# Minibinder replacements against a Chloroflexota BON domain-containing protein

Target, a BON domain-containing protein from a Chloroflexota bacterium: MEEQTVVDTASTDLDLQNAIDETLWSLDSVRVTKPLLEVKVSGGQARVSGVVATGVIQEQIEGALFDLPGVAVDLMNDDALEYSAAYALATDSRTRQIKPGYRLAAHNGLIQLISRFSPEERAAAEEVIRAVKGVRGVRVNG

Starting binder: PSLRERIREAVVEVARKLRKNRGGDISLSEIVIELASRFPDFRDSPEFREILRRLANNREYLAKLLQ

Co-folded model of the target and the binder:
């Protein structure tokens, strides 16, 4: 027999946690890629956050969780981070003059800048990339 | 042609060049950087940002453009 309680935040939070977990594990992309998502549940509300590999995976998770009341989804994806960082470098006055031929790779929110940069170019690029929303860190390899 | 059409044509041109040079896989970052360098008039346009965001969010979109 199920317990009958006047609104119990711990019980509601457990139900919400279980609903989120079931929803996420129903997705092939989550089962295959096993993204490291953070699920925080408190006061009958939840936030699901993290970085996933692609926008397709992000949209699948967001769509699946949309119908769960009290769930906020705060995801980023590595393809979007690569775009945003590349766009920032290509448009910011500190870096837009750097000769094309370099590229970026994003993995779990960390930007790897691939090219031979002068010390001045490296410093400027790191500053620009670090300011991009959602970037967790930057490394210059060359 | 419209700015949007010019941007799509430029994406196709740059992507084909990069694919030839790289032997297959196309880097979104290289496309963005090359386009902004070659076409400064694209840099601040909403059309450019939208097309690039679409490329970032849908890996099949580039494949359709290259057909």
């Amino acid at each position: 027999m199920e317990e009958q309680t006047v609104v119990d935040t711990a019980s509601t939070d457990l139900d919400l946690q279980n609903a989120i977990d079931e929803t996420l594990w129903s997705l092939d992309s989550v089962r295959v890629t096993k993204p490291l998502l953070e699920v925080k549940v408190s006061g009958g509300q939840a936030r699901v956050s993290g970085v996933v590999a692609t926008g397709v995976i992000q949209e699948q998770i967001e769509g699946a969780l949309f119908d769960l009341p009290g769930v906020a989804v705060d995801l980023m994806n590595d393809d979007a981070l690569e775009y945003s960082a590349a766009y920032a470098l290509a448009t910011d006055s500190r870096t837009r003059q750097i000769k094309p031929g370099y590229r970026l790779a994003a993995h779990n929110g960390l930007i790897q800048l691939i090219s031979r940069f002068s010390p001045e170019e490296r410093a400027a690029a790191e500053e620009v990339i670090r300011a991009v929303k959602g970037v967790r860190g930057v490394r210059v390899n060359g | 042609p419209s700015l949007r059409e010019r941007i799509r044509e430029a994406v196709v041109e740059v992507a084909r060049k990069l694919r030839k040079n790289r032997g297959g896989d196309i880097s979104l970052s290289e496309i963005v950087i090359e386009l902004a360098s070659r076409f400064p008039d694209f840099r601040d346009s909403p059309e450019f940002r939208e097309i690039l965001r679409r490329l970032a969010n849908n890996r099949e979109y580039l494949a359709k453009l290259l057909q």

The site has a helical part, including target D79, E82, Y83, A86, Y87, A90 and T91, and a neighboring stretch of loop and strand, including R96 and P100 to L104. The binder meets it mainly with helices 2 and 3. Residues numbered 67 or below here belong to the binder, and higher ones to the target.

All structures and effects on binding are computer predictions, not measurements. Each mutant is compared with the parent sequence, meaning the best design up to that point.

## V32Q, I33V, A56K

Together, V32Q, I33V and A56K are predicted to strongly destabilize the complex. In the parent sequence, V32 rests on target A86 and Y87, I33 on A86, P100 and Y102, and A56 on Y83. The mutant cannot be placed reliably. Adding polar groups while shortening I33 may spoil this largely nonpolar fit.

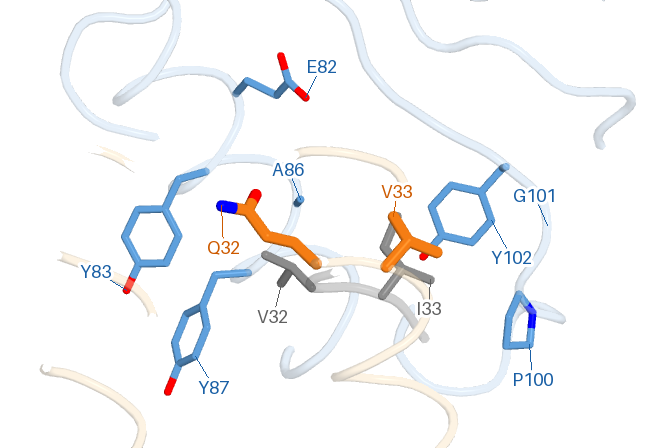
I33V and V32Q overlaid on the parent pose near target A86, Y87, P100 and Y102, with old side chains gray, new ones orange and target residues blue. These views use one predicted model apiece and draw its polar contacts as dashes; only those that persist from model to model count as bonds in the text.

## E34A, A56N

The mutant with E34A and A56N shows a large predicted loss. E34, on helix 2, only grazes target P100, while A56, on helix 3, lies against Y83. No dependable pose emerges. Asparagine, like lysine before it, may be too polar for the spot beside Y83, though neither is tested alone.

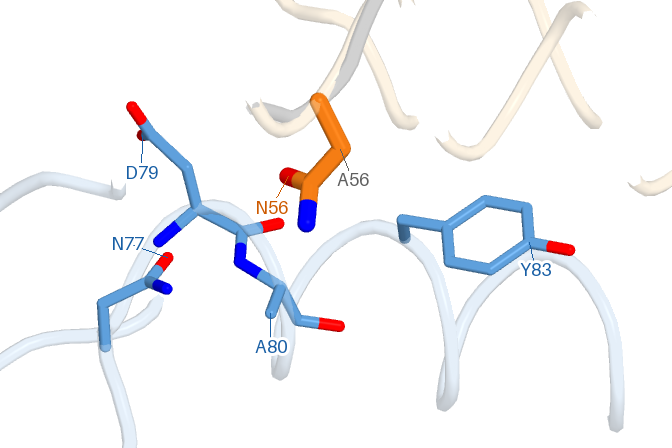
A56N overlaid on the parent pose, with target N77, D79, A80 and Y83.

## R22Y, A36Q, R43E

With R22Y, A36Q and R43E, predicted binding is sharply reduced. R22 on helix 1 hardly reaches target G101, and A36 sits against A90. Loop residue R43 contacts T91, hydrogen-bonds to Y87 through its backbone and lies near the similarly charged R96. Glutamate could in principle complement R96, but the mutant's position is uncertain, and glutamine may crowd A90.

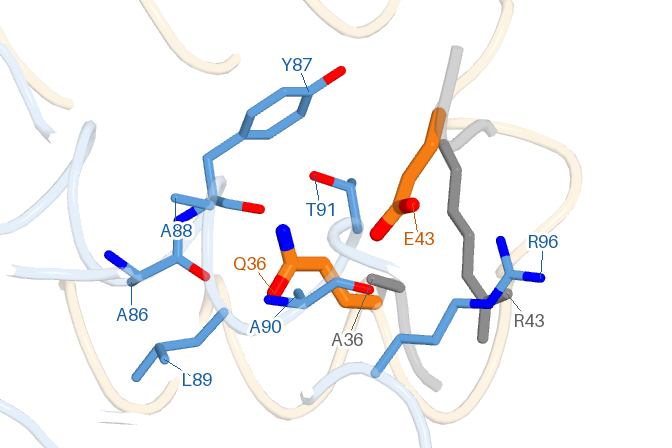
R43E and A36Q overlaid on the parent pose, with target Y87, A90, T91 and R96.

## S37G, R53M

Combining S37G and R53M gives a large predicted loss. M53 settles against target Y83, which arginine only brushed, but G37 gives up most of serine's contact with P100. Binder S29 also loses its hydrogen bond to the L104 backbone and its own backbone bond to E82. Glycine favors flexibility and may loosen helix 2.

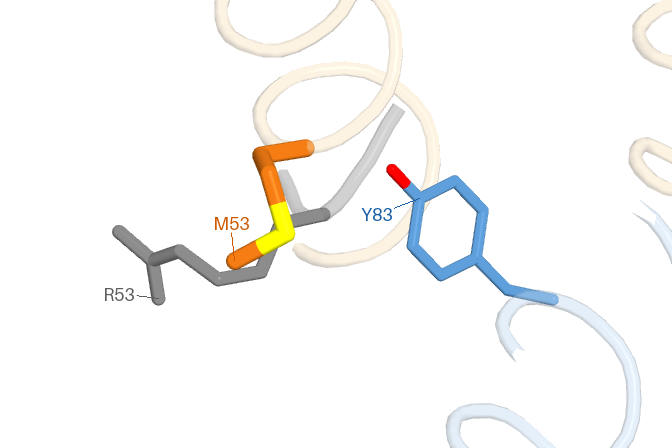
R53M beside target Y83.

## R43S, R59S

R43S with R59S is predicted to destabilize the complex greatly, and no reliable pose is found. Serine is probably too short to reproduce either the packing of R43 on target T91 or the salt bridge from R59, on helix 4, to D79. Their separate costs are unknown.

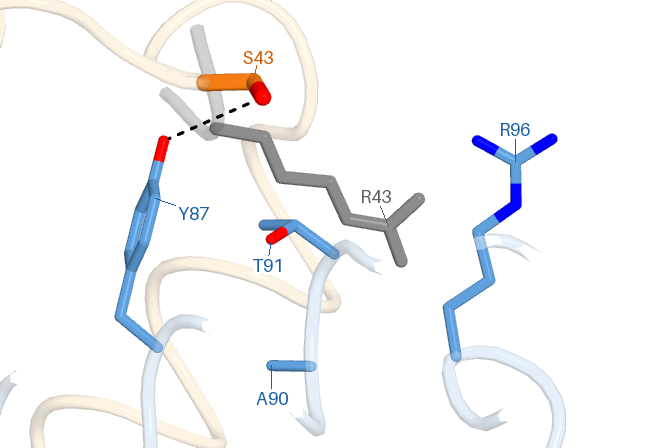
R43S with target Y87, A90, T91 and R96.

## E34I, R43T

Predicted binding is much reduced by E34I and R43T, leaving the binding geometry unresolved. E34 has little contact with target P100 to lose, so the shorter reach of threonine toward T91 is a plausible cause. Removing the positive charge near R96 brings no net benefit in this pair.

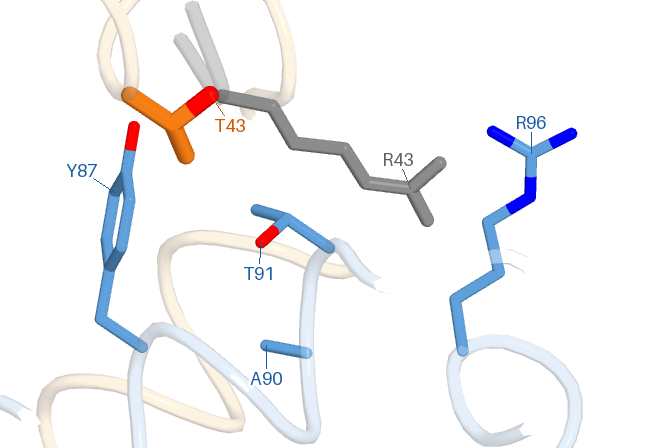
R43T with target Y87, A90, T91 and R96.

## F48M, L52R

The replacements F48M and L52R bring a large predicted loss. In the parent sequence, these helix 3 residues cover target Y87 and Y83, respectively. The mutant has no trustworthy pose. Exchanging a rigid ring for a flexible chain, and leucine for a charge, probably weakens the hydrophobic cover over both tyrosines.

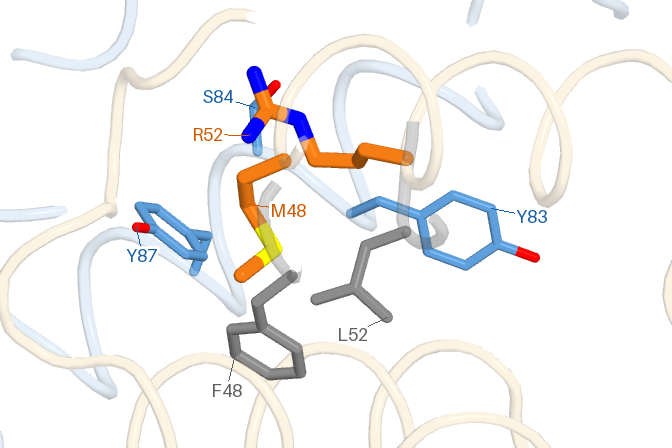
L52R and F48M with target Y83, S84 and Y87.

## S29K, A36K

S29K and A36K together are predicted to destabilize the complex severely. S29, early in helix 2, fits against target E82 and L104 and hydrogen-bonds to both, while A36 faces A90. The mutant cannot be positioned with confidence. Long, charged lysines may not fit where the helix approaches the target this closely.

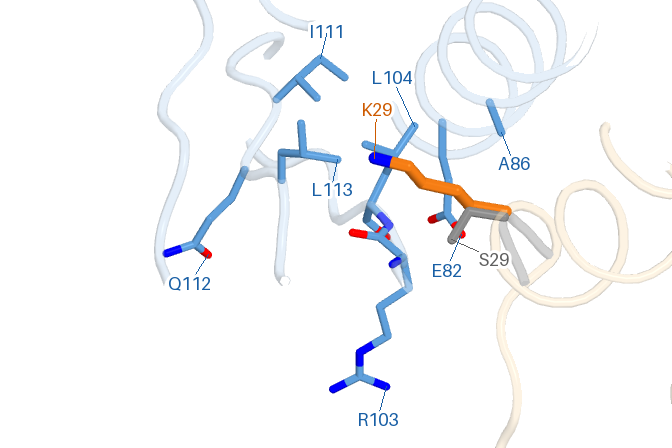
S29K overlaid on the parent pose, with target E82, A86, R103 and L104.

## S29P, D44T

For S29P with D44T, predicted binding is reduced. P29 still leans on target E82 and L104 but makes none of serine's hydrogen bonds, having neither a hydroxyl nor a backbone NH. Loop position 44 makes no lasting target contact in either form, so the missing bonds are the likelier explanation.

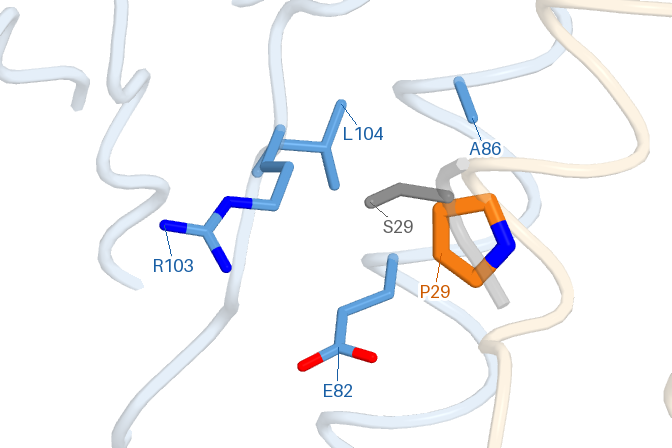
S29P with target E82, A86, R103 and L104.

## E34L, R43M, A56E

A large predicted loss follows E34L, R43M and A56E, with no dependable pose. The replacements alter the light contact with target P100, the packing on T91 and the contact with Y83. Methionine keeps much of arginine's length, but E56 would put an acid near Y83 and the negative D79, which may be unfavorable.

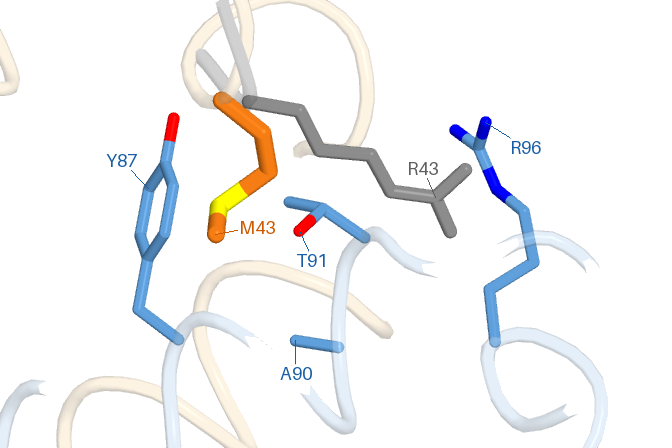
R43M with target Y87, A90, T91 and R96.

## R49N, L55A

R49N and L55A are predicted to stabilize the complex, and this mutant becomes the parent sequence. R49, on helix 3, only skims target Y83 and Y87, whereas N49 hydrogen-bonds to Y83 and packs against Y87. The compact amide seems to suit the tyrosines, although L55A, with no stable target contact before or after, could contribute indirectly.

Elsewhere, binder V32 gains contact with Y83 as L28 loses it, and N57 hydrogen-bonds to target N77. S29 loses its backbone bond to E82 and its bond to the L104 backbone, so these appear dispensable.

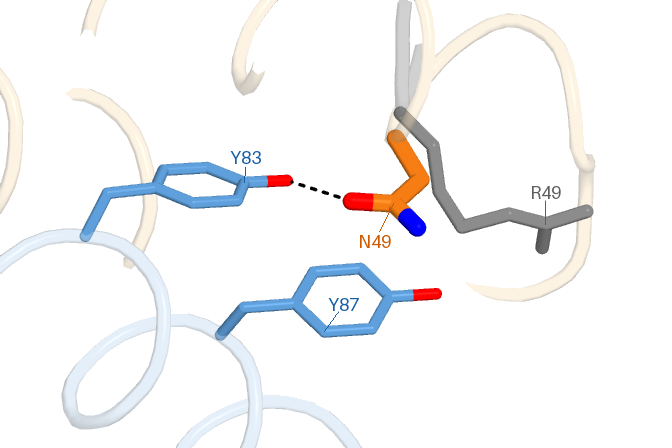
R49N with target Y83 and Y87.

## E30D, I33V, A56L

With E30D, I33V and A56L, predicted binding is greatly reduced. D30, on helix 2, forms a salt bridge with target R103, where glutamate only packed, and L56 extends from Y83 to D79 and A80. However, V33 keeps P100 and Y102 but no longer reaches A86, and binder N57 loses its bond to N77. A gap left by the smaller valine may outweigh the added contacts.

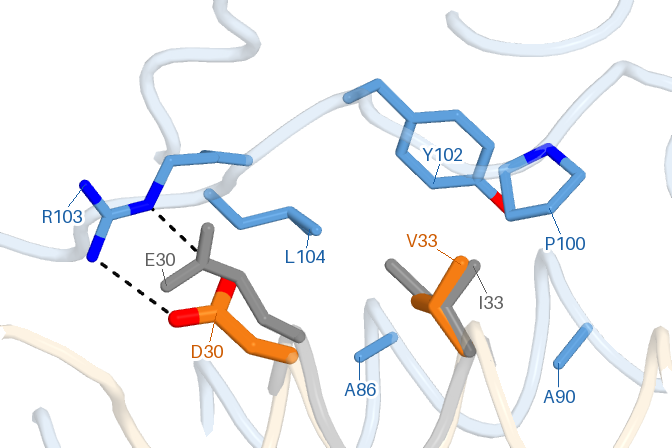
I33V and E30D with target A86, P100, Y102 and R103.

## R43L, N49A, L52F

The combination of R43L, N49A and L52F yields a predicted loss. L43 packs on target A90 and T91 and makes a backbone hydrogen bond to Y87, while F52 stays on Y83 as leucine did. A49 loses both the hydrogen bond to Y83 and the packing on Y87, which may account for the decline. Binder L28 regains contact with Y83 as R53 loses it.

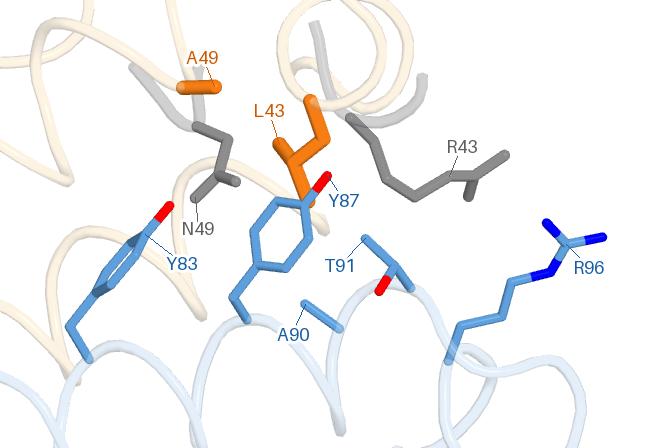
R43L and N49A with target Y83, Y87, A90, T91 and R96.

## L28I, S37G

L28I with S37G is predicted to destabilize the complex substantially. Position 28 has no persistent target contact with either side chain, while G37 loses hold of target P100. The N57 bond to N77 also disappears, although A36 gains packing on A90 and R43 a backbone bond to Y87. Glycine may again cost both contact and helix stability.

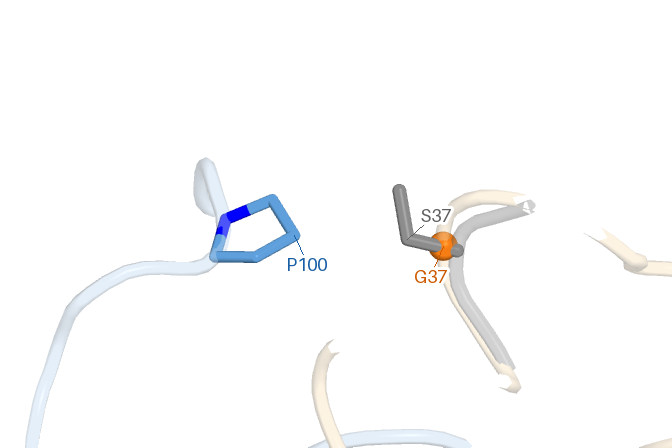
S37G beside target P100.

## R43D, R53K

R43D and R53K produce a large predicted loss, with no reliable placement of the binder. In the parent sequence, R43 lies against target T91 and R53 against Y83. Lysine is a conservative replacement, whereas aspartate removes most of arginine's reach. Once more, an acid near R96 brings no net benefit.

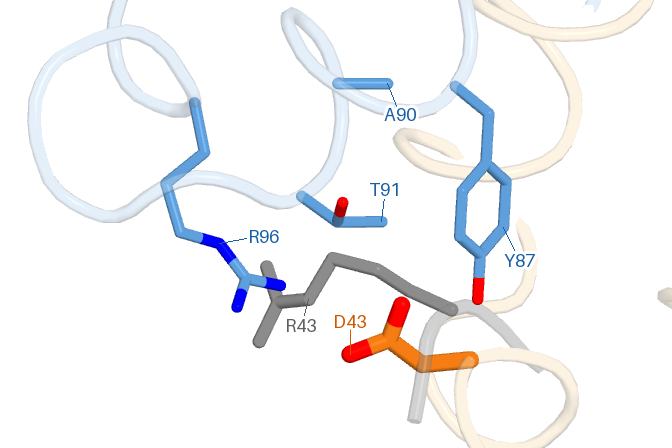
R43D with target Y87, A90, T91 and R96.

## E30D, R53M, A56L

Predicted binding is improved by E30D, R53M and A56L, which are all carried into the new parent sequence. D30 turns a packing contact with target R103 into a salt bridge. M53 keeps arginine's contact with Y83 without the charge, and L56 covers D79 and A80 as well as Y83. Binder S27 gains a hydrogen bond to E82, A36 packs on A90 and R43 on R96, while the N57 bond to N77 is lost.

The earlier mutant containing E30D and A56L differs in having V33 and R53. Keeping isoleucine, adding methionine, or both must therefore underlie the opposite outcomes.

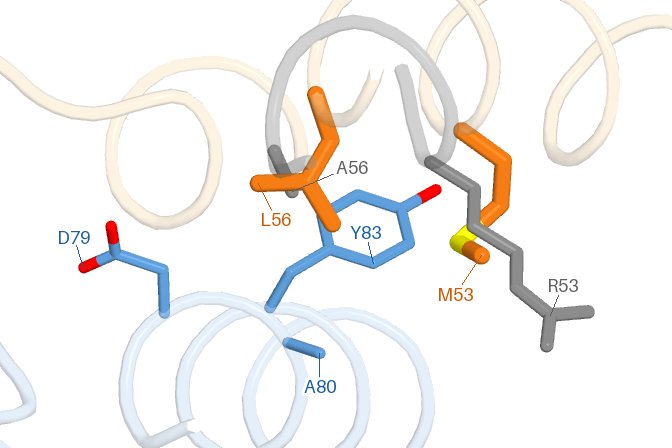
A56L and R53M with target D79, A80 and Y83.

## L28I, S37G

On the updated parent sequence, L28I and S37G give a large predicted loss. I28 packs against target Y83, which leucine only grazed, but G37 retains little contact with P100. Binder V32 also loses A86, and L56 loses D79 and A80. Changes this widespread suggest that the binder sits differently.

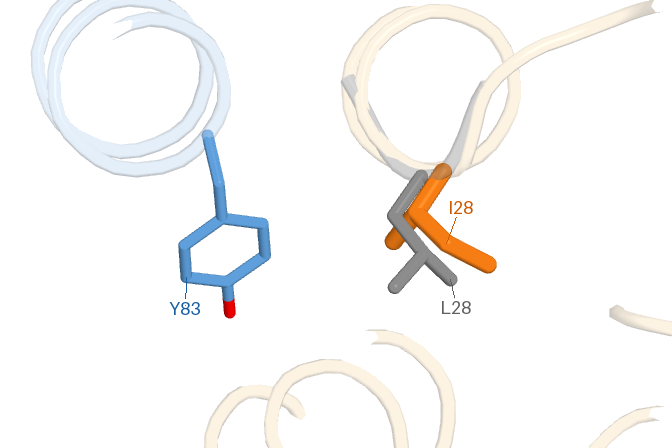
L28I beside target Y83.

## The best design

The best design carries E30D, R49N, R53M, L55A and A56L: PSLRERIREAVVEVARKLRKNRGGDISLSDIVIELASRFPDFRDSPEFNEILMRALNNREYLAKLLQ

Its predicted binding is much improved over the start, and its interface is modelled with confidence.

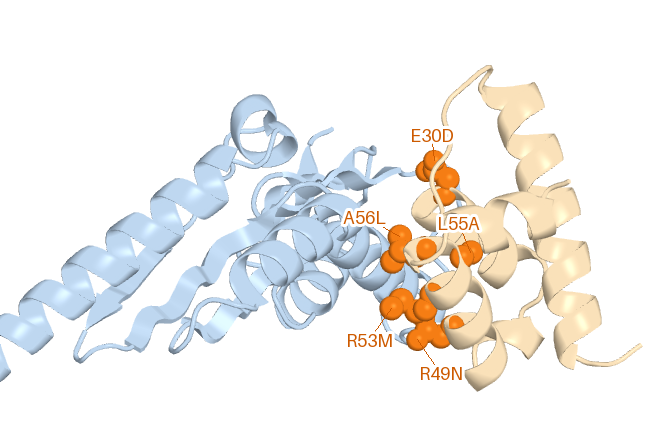
The final complex, with the target pale blue, the binder pale orange and side chains that differ from the start as orange spheres.

## What the target wants from a binder

The predictions favor mostly nonpolar cover for target Y83 and Y87, supplied by binder V32, F48, L52, M53 and L56, with the small amide of N49 hydrogen-bonding to Y83. Along helix 2, they favor isoleucine at 33 to span target A86, P100 and Y102, a small alanine at 36 against A90, and serine at 37 against P100.

Polar contacts complete the modelled interface. Binder S27 and S29 hydrogen-bond to target E82, and D30 pairs with R103. R43 packs on T91 and R96 and appears worth keeping despite the like charge, since every mutant replacing it has reduced predicted binding.

The predictions argue against glycine at 37, valine at 33, lysine or proline at 29, long polar side chains at 32 or 36, a charge at 52, and polar or charged residues at 56. Every mutant combines replacements, so these preferences for individual positions remain inferences.